Antibody Fv design against a bacterial mRNA interferase

This site on a bacterial mRNA interferase posed a problem of mixed charge. Basic and acidic side chains lay close together, largely on loops, with few hydrophobic groups among them. A binder had to satisfy both kinds of charge while fitting closely against exposed backbone.

Target sequence: MRSRPQRGDIWDIDFGRPSGHEQGAGMRPGLVISTDDFNNSGAGLVIVAPLTTAQRGYPSRVKVRAGDSGLRETSWAAVEHLRSLSLLRLRNHRGIVDRAVLNEIERVLDLLLFDHSASE

Starting Fv: VH: DVQLQESGPSLVKPSQTLSLTCSVTGDSITSGEWSWIRKFPGNRLEYMGYVAFRGGTGYNPSLKSRISITRDTSKNQYYLDLNSVTTEDTATYYCANDYYGYWGQGTLVTVSA VL: DIVLTQSPATLSVTPGNSVSLSCRASQSVGNMLHWYQQKSHESPRLLIKAISQRLSGIPSRFSGSGSGTDFTLSINSVETEDFGMYFCQQDLGDVSTFGGGTKLEIK

Co-folded model of the target and the binder:
Amino acid sequence: MRSRPQRGDIWDIDFGRPSGHEQGAGMRPGLVISTDDFNNSGAGLVIVAPLTTAQRGYPSRVKVRAGDSGLRETSWAAVEHLRSLSLLRLRNHRGIVDRAVLNEIERVLDLLLFDHSASE
Amino acid sequence: DVQLQESGPSLVKPSQTLSLTCSVTGDSITSGEWSWIRKFPGNRLEYMGYVAFRGGTGYNPSLKSRISITRDTSKNQYYLDLNSVTTEDTATYYCANDYYGYWGQGTLVTVSA
Amino acid sequence: DIVLTQSPATLSVTPGNSVSLSCRASQSVGNMLHWYQQKSHESPRLLIKAISQRLSGIPSRFSGSGSGTDFTLSINSVETEDFGMYFCQQDLGDVSTFGGGTKLEIK
């Protein structure tokens, strides 16, 4: 039986095939950032940030080291590419991230989603 | 406040193992990433490696055959072992938290016959 | 290895004046570039993380900018407590590297 995804989990995720011929493995790692209340809600969904090996100067990308994450190499959670996905797309549990990574994700979400340009 | 304090010998003979302890107070080493960094004479800094929140490690490839970083969560301490030292390993050794940028005071280790 | 080159090696300034310290990377480090201050007989202190994120408790006269391979630490109205060494660090992968430092000294 597949274990239920938890906030902070890294899973191999079937993001589906792009149109065209980019056929690779089809699986890429993703970080579950939705709350466990949402993950267990019966909606059959999770919200994830895809993991990429390219930082590219984006302030919205959060570093995840290979050490305890189950990743082969240092990667970045692409918070700007949030995805709502079916639980059925989550194939293999790879590992977890530290609370410090989740705190940084929350800071990035705050910057992306909330306007703090105060007039004062 | 998080504080880190290095301890260990100040003098080590060539070919021996350099062993240092970092004692952490004010936060648990079971969260964050905890590293060793050294400063050579002439102000060159070298990142040596880290131990992560569940005990996984990452090492500088230039040191990978000689370095081991371990921890004891019950004492809130983590350790550096550097094998087969030479005089080129003479440096001030720092322990640090990589996520928040807290560093210890540093301890000078001299490798000399 | 990603080499970070800091310039100038020494920067003399009269307190009250502003300065800029340069760090150049041999290849792109994205925004994984950080700035440390180390005063004599003290440990390094992280000032700026990820190019421009000033840490809590760091005076607003410190700011960071740049992208890709070229980065700058700016100190507006240098105070006497600011003299010391400044290092940049990149941590794009598991292994960090540091620049050679810029010594900020009184003119």

Residues were numbered sequentially along each chain. Binder residues are marked heavy or light, and unmarked residues belong to the target. All structures and outcomes came from a prediction model's assessment of the interface, and none was measured in a laboratory.

In the starting design, the first running best, heavy CDR-H2 lay against D68 and I96, while heavy E33 and heavy D98 formed salt bridges with R65. The light chain met Q55, K63, T74 and W76.

Round 1. Heavy Y50D + light M32W scored far below the running best. Heavy Y50 had rested against R65, and light M32 against Q55 and K63, but the variant could not be placed reliably. Losing the aromatic ring or crowding the light-chain interface with tryptophan could have been responsible.

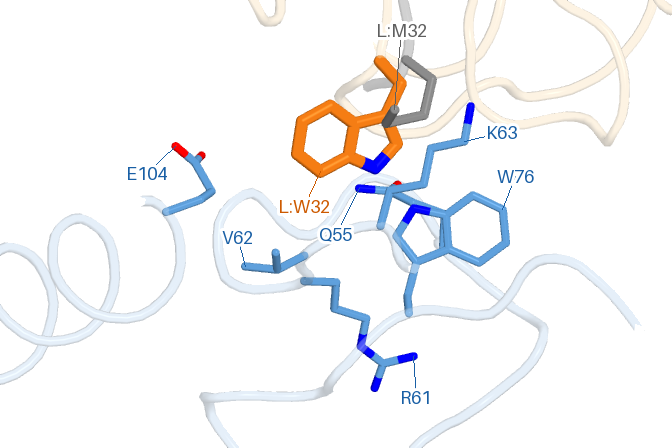
Light M32W, laid onto the earlier pose, near Q55, K63 and W76, with the old side chain gray, the new one orange and target residues blue. The close-ups each come from a single predicted structure, whose polar contacts are dashed; the text counts only contacts that most of the models share.

Round 2. Heavy A52K was predicted to weaken binding severely. The CDR-H2 alanine had only grazed D68, and lysine left the binding mode uncertain. Although its charge complemented that aspartate, there was probably too little room for so long a side chain.

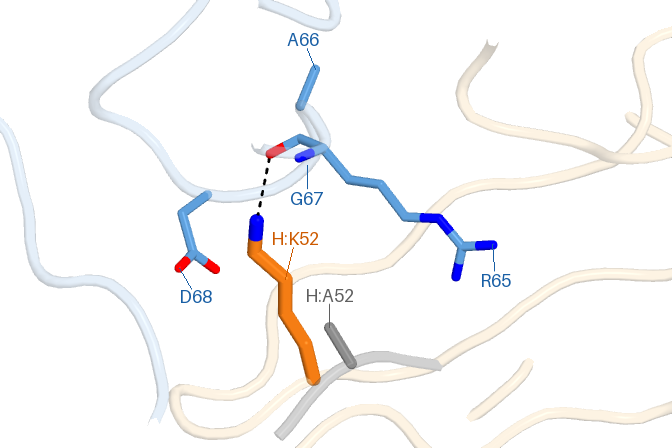
Heavy A52K beside R65, A66, G67 and D68.

Round 3. Heavy F53P was predicted to strengthen binding and became the running best. Phenylalanine had contacted D68 and I96 through D98, with a backbone hydrogen bond to D68, whereas proline touched only D98. Nearby, heavy S31 gained a backbone-to-backbone hydrogen bond with A100, while heavy G32 lost its bond to D98 and heavy E33 came close to that like charge. The smaller, rigid residue may have let the neighboring CDR-H1 settle more favorably.

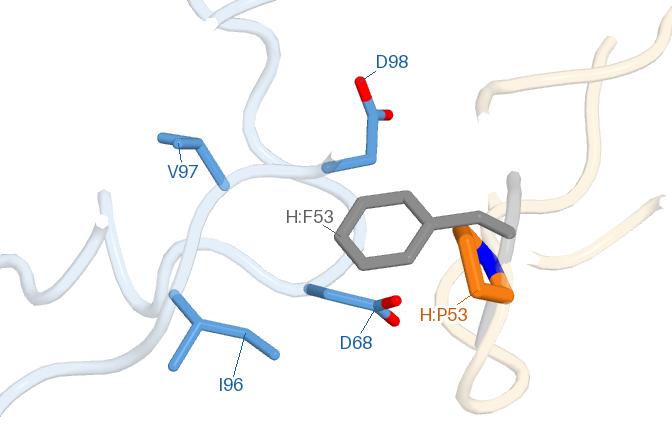
Heavy F53P with D68, I96, V97 and D98.

Round 4. Heavy Y100M scored level with the running best and was not kept. The CDR-H3 tyrosine had only brushed N103, and methionine made no lasting contact. Heavy D98 lost its packing with R65, as did light M32 with K63, without evident cost.

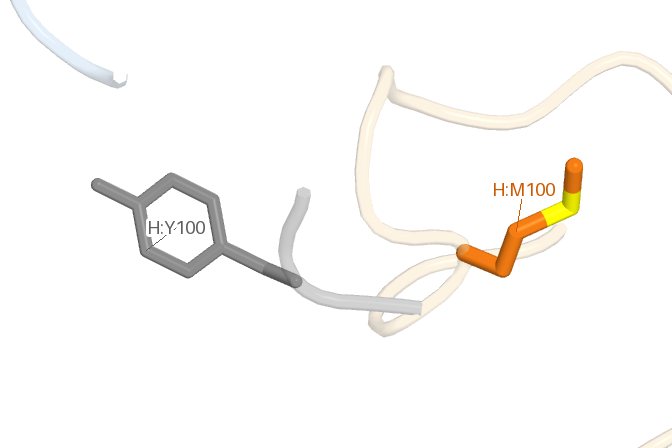
Heavy Y100M, with the old binder laid onto the new pose and no target residue near enough to draw.

Round 5. Heavy S31D + G32D was computed to be favorable and was carried forward. Heavy D31 kept the serine's backbone bond with R99 and added packing there, but lost the bond with A100. Where glycine had made little contact, heavy D32 formed a salt bridge with R99, despite sitting near the acidic D98. Heavy E33 traded packing with R65 for packing and a backbone hydrogen bond with D98. Engaging R99 plausibly outweighed the repulsion, although neither change was tested alone.

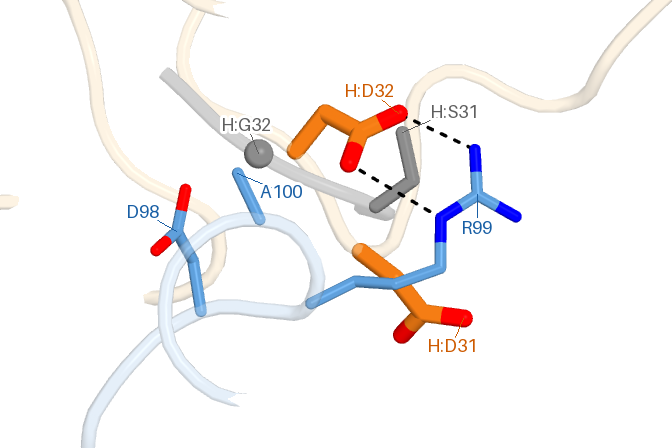
Heavy S31D + G32D with D98, R99 and A100.

Round 6. With heavy R54K + G55Y, the design was expected to be a much weaker binder. Heavy R54 had lain against D68 and I96 and made a backbone hydrogen bond to D68, while heavy G55 had scarcely reached that residue. No dependable model of the complex emerged. Lysine preserved the charge, but the arginine's shape or the glycine's backbone freedom may have mattered in this turn.

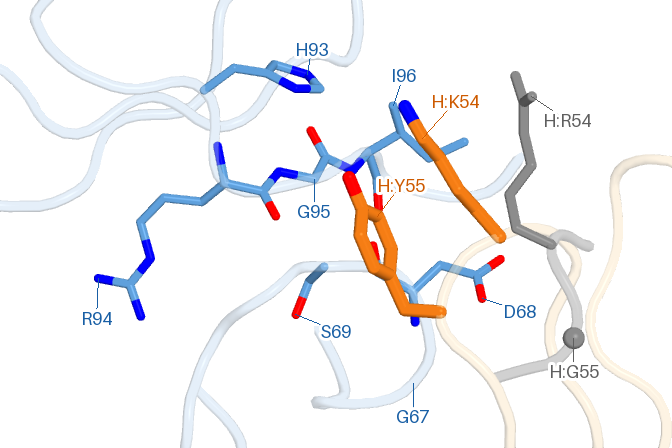
Heavy R54K + G55Y, laid onto the earlier pose, near G67, D68 and I96.

Round 7. Heavy Y50R + G55E fell far below the running best, with no clear docking position. Heavy Y50 had contacted R65 and G67 and hydrogen-bonded to the G67 backbone, and heavy G55 had skimmed D68. The pair would have put arginine beside R65 and glutamate beside D68, so repulsion was a possible cause, as was loss of the ring or the glycine.

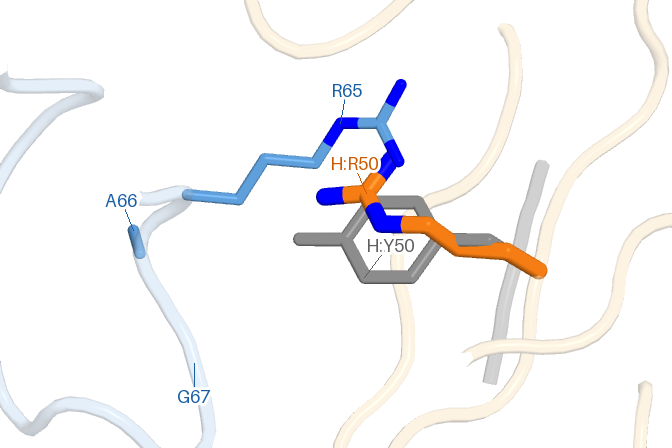
Heavy Y50R beside R65, A66 and G67.

Round 8. Light G30F + L92I left predicted binding essentially unchanged and was set aside. Phenylalanine in CDR-L1 covered Q55, R56 and G57, where glycine had made only glancing contact, and isoleucine in CDR-L3 met W76 as leucine had. Light N31 lost a hydrogen bond to Q55, which may have offset the added packing.

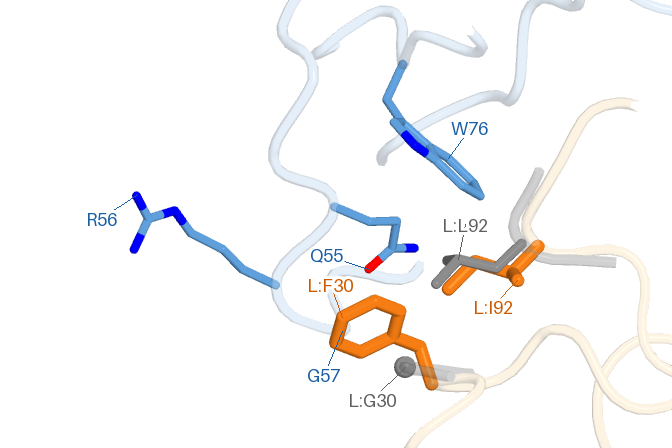
Light G30F + L92I with Q55, R56, G57 and W76.

Round 9. Heavy G56S was predicted to diminish binding. Serine replaced the glycine's backbone hydrogen bond to D68 with a side-chain bond and pressed against G67 and D68. Heavy Y50 lost its packing with G67, and light M32 with W76. In this design, the new side chain seemed to disturb more than it added.

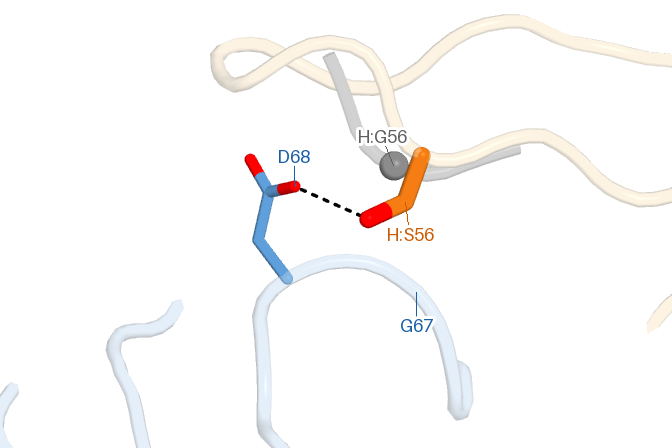
Heavy G56S beside G67 and D68.

Round 10. Heavy D31N + E33S scored above the running best and replaced it. Asparagine kept the aspartate's contacts with R99. Serine gave up the glutamate's salt bridge with R65 and its packing with D98, but retained the backbone bond to D98 and added a side-chain hydrogen bond in place of the like-charge pairing. Heavy D32 gained packing with R99 and hydrogen bonds to the R99 and A100 backbone, while heavy D98 lost its bridge to R65. Less negative charge near the target's D98 probably helped, though the two changes were not separated.

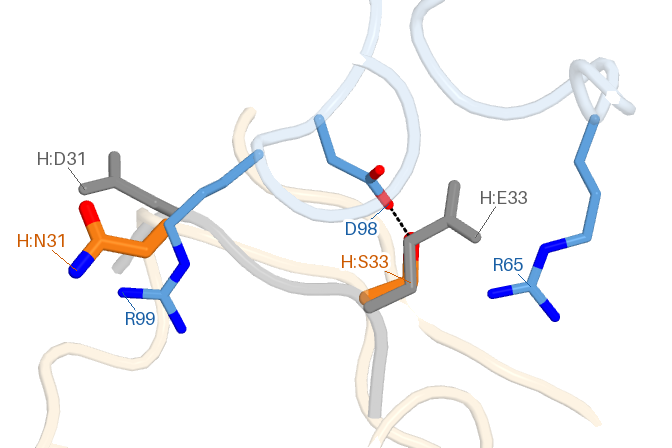
Heavy D31N + E33S with R65, D98 and R99.

Round 11. Heavy Y50M + light G93S was computed to be unfavorable. Methionine still met R65 but lacked the tyrosine's packing and hydrogen bond at G67, while light S93 preserved the backbone bond to K63. Light D94 lost contacts with R65, A66 and T74. A new backbone bond from light N31 to G57 and a salt bridge from light D91 to R65 apparently did not compensate.

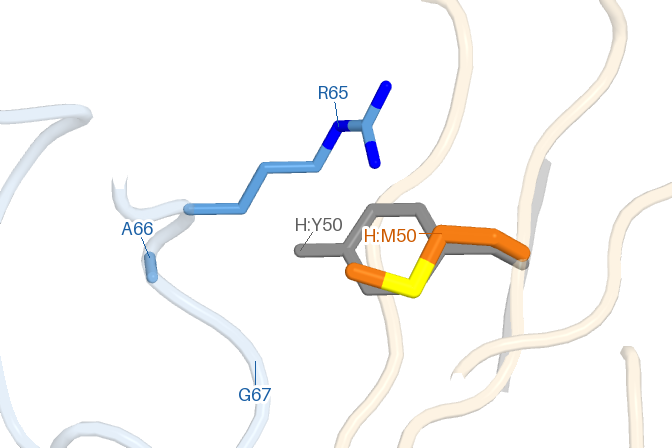
Heavy Y50M beside R65, A66 and G67.

Round 12. Light Q53V made no appreciable difference to predicted binding and was dropped. The CDR-L2 glutamine had only just reached R107, and valine held no steady contact, consistent with a position at the rim of the interface.

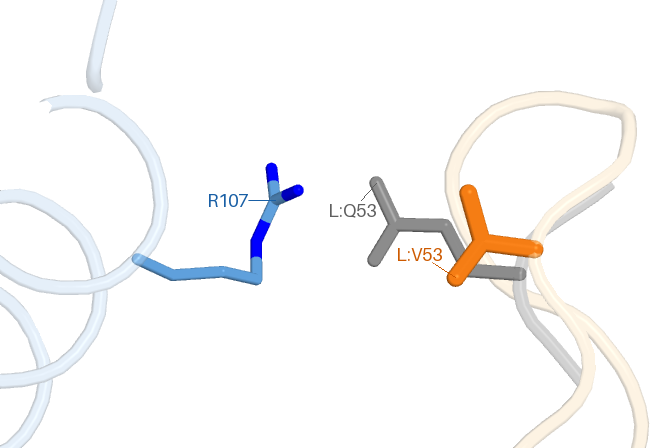
Light Q53V near R107.

Round 13. Heavy A52L + D98K was predicted to weaken binding sharply. Heavy A52 had fitted against G67 and D68, and heavy D98 had lightly touched R65, but the variant's placement was unresolved. Leucine may have been too large, as lysine seemed to be in round 2, and heavy K98 may have repelled R65.

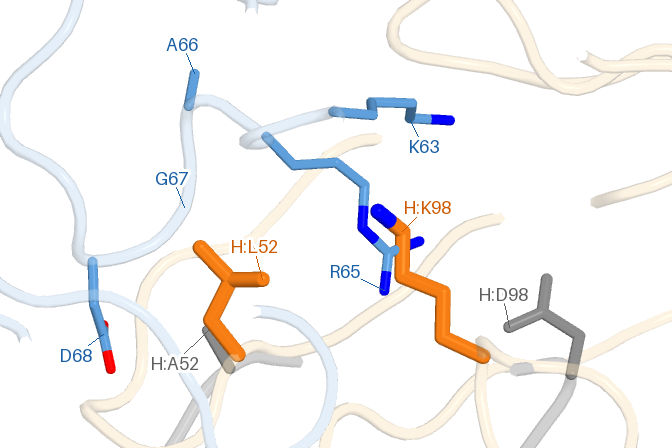
Heavy A52L + D98K, laid onto the earlier pose, near K63, R65, G67 and D68.

Round 14. Heavy G56S, now on the round 10 design, scored about the same as the running best and was not adopted. This time serine kept the backbone bond to D68 while adding packing and hydrogen bonds with G67 and D68. Heavy D98 regained its bridge to R65, but heavy Y99 lost contact with E104. The preserved backbone bond might explain the milder outcome than in round 9.

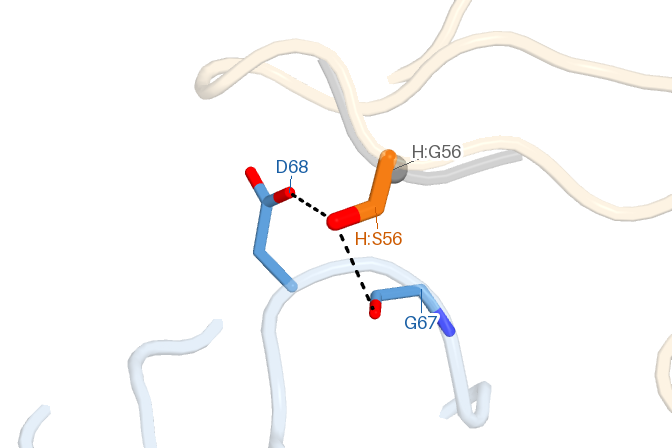
Heavy G56S with G67 and D68.

Round 15. For light Q53D, the prediction was again neutral, and the running best stood. The glutamine's marginal contact with R107 disappeared, and the shorter aspartate formed no salt bridge, perhaps for lack of reach.

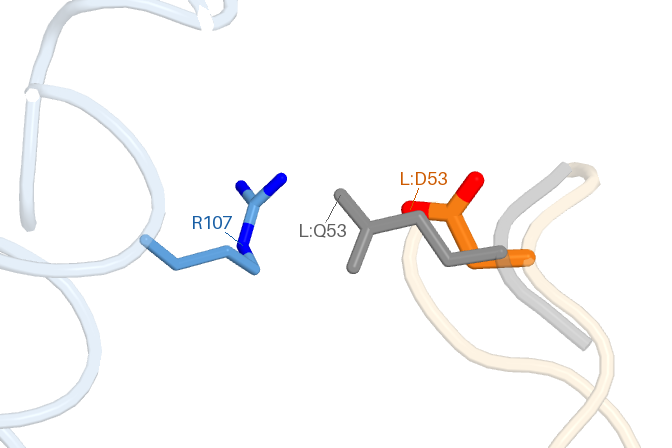
Light Q53D near R107.

The best design overall came from round 10 and carried heavy S31N + G32D + E33S + F53P. It was expected to be a much stronger binder than the start, with moderate confidence in its modelled interface.

Final Fv: VH: DVQLQESGPSLVKPSQTLSLTCSVTGDSITNDSWSWIRKFPGNRLEYMGYVAPRGGTGYNPSLKSRISITRDTSKNQYYLDLNSVTTEDTATYYCANDYYGYWGQGTLVTVSA VL: DIVLTQSPATLSVTPGNSVSLSCRASQSVGNMLHWYQQKSHESPRLLIKAISQRLSGIPSRFSGSGSGTDFTLSINSVETEDFGMYFCQQDLGDVSTFGGGTKLEIK

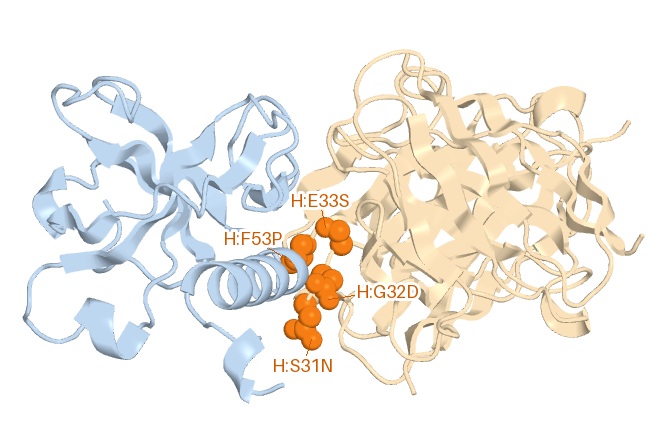
The final complex, with the target pale blue, the binder pale orange and side chains that differ from the start as orange spheres.

The predictions favored a CDR-H1 matched to the adjacent, opposite charges of D98 and R99. Heavy D32, joined by heavy D27, paired with R99, while neutral polar residues at heavy 31 and 33 supplied hydrogen bonds without adding negative charge near D98. Proline was preferred to phenylalanine at heavy 53.

Along R65 to D68, the favored design kept tyrosine at heavy 50, alanine at heavy 52, arginine at heavy 54 and glycines at heavy 55 and 56. The predictions argued against enlarging heavy 52, and serine at heavy 56 brought no gain. Every variant that replaced heavy Y50, R54 or G55, or reversed the charge of heavy D98, scored lower, though each included a second change.

On the light chain, the modelled interface used the acidic light D91 against K63, light D94 against R65, A66 and T74, and the hydrophobic light M32 and L92 against W76. Extra bulk at light 30, tested in a pair, and changes at light 53 or heavy 100 offered no predicted benefit.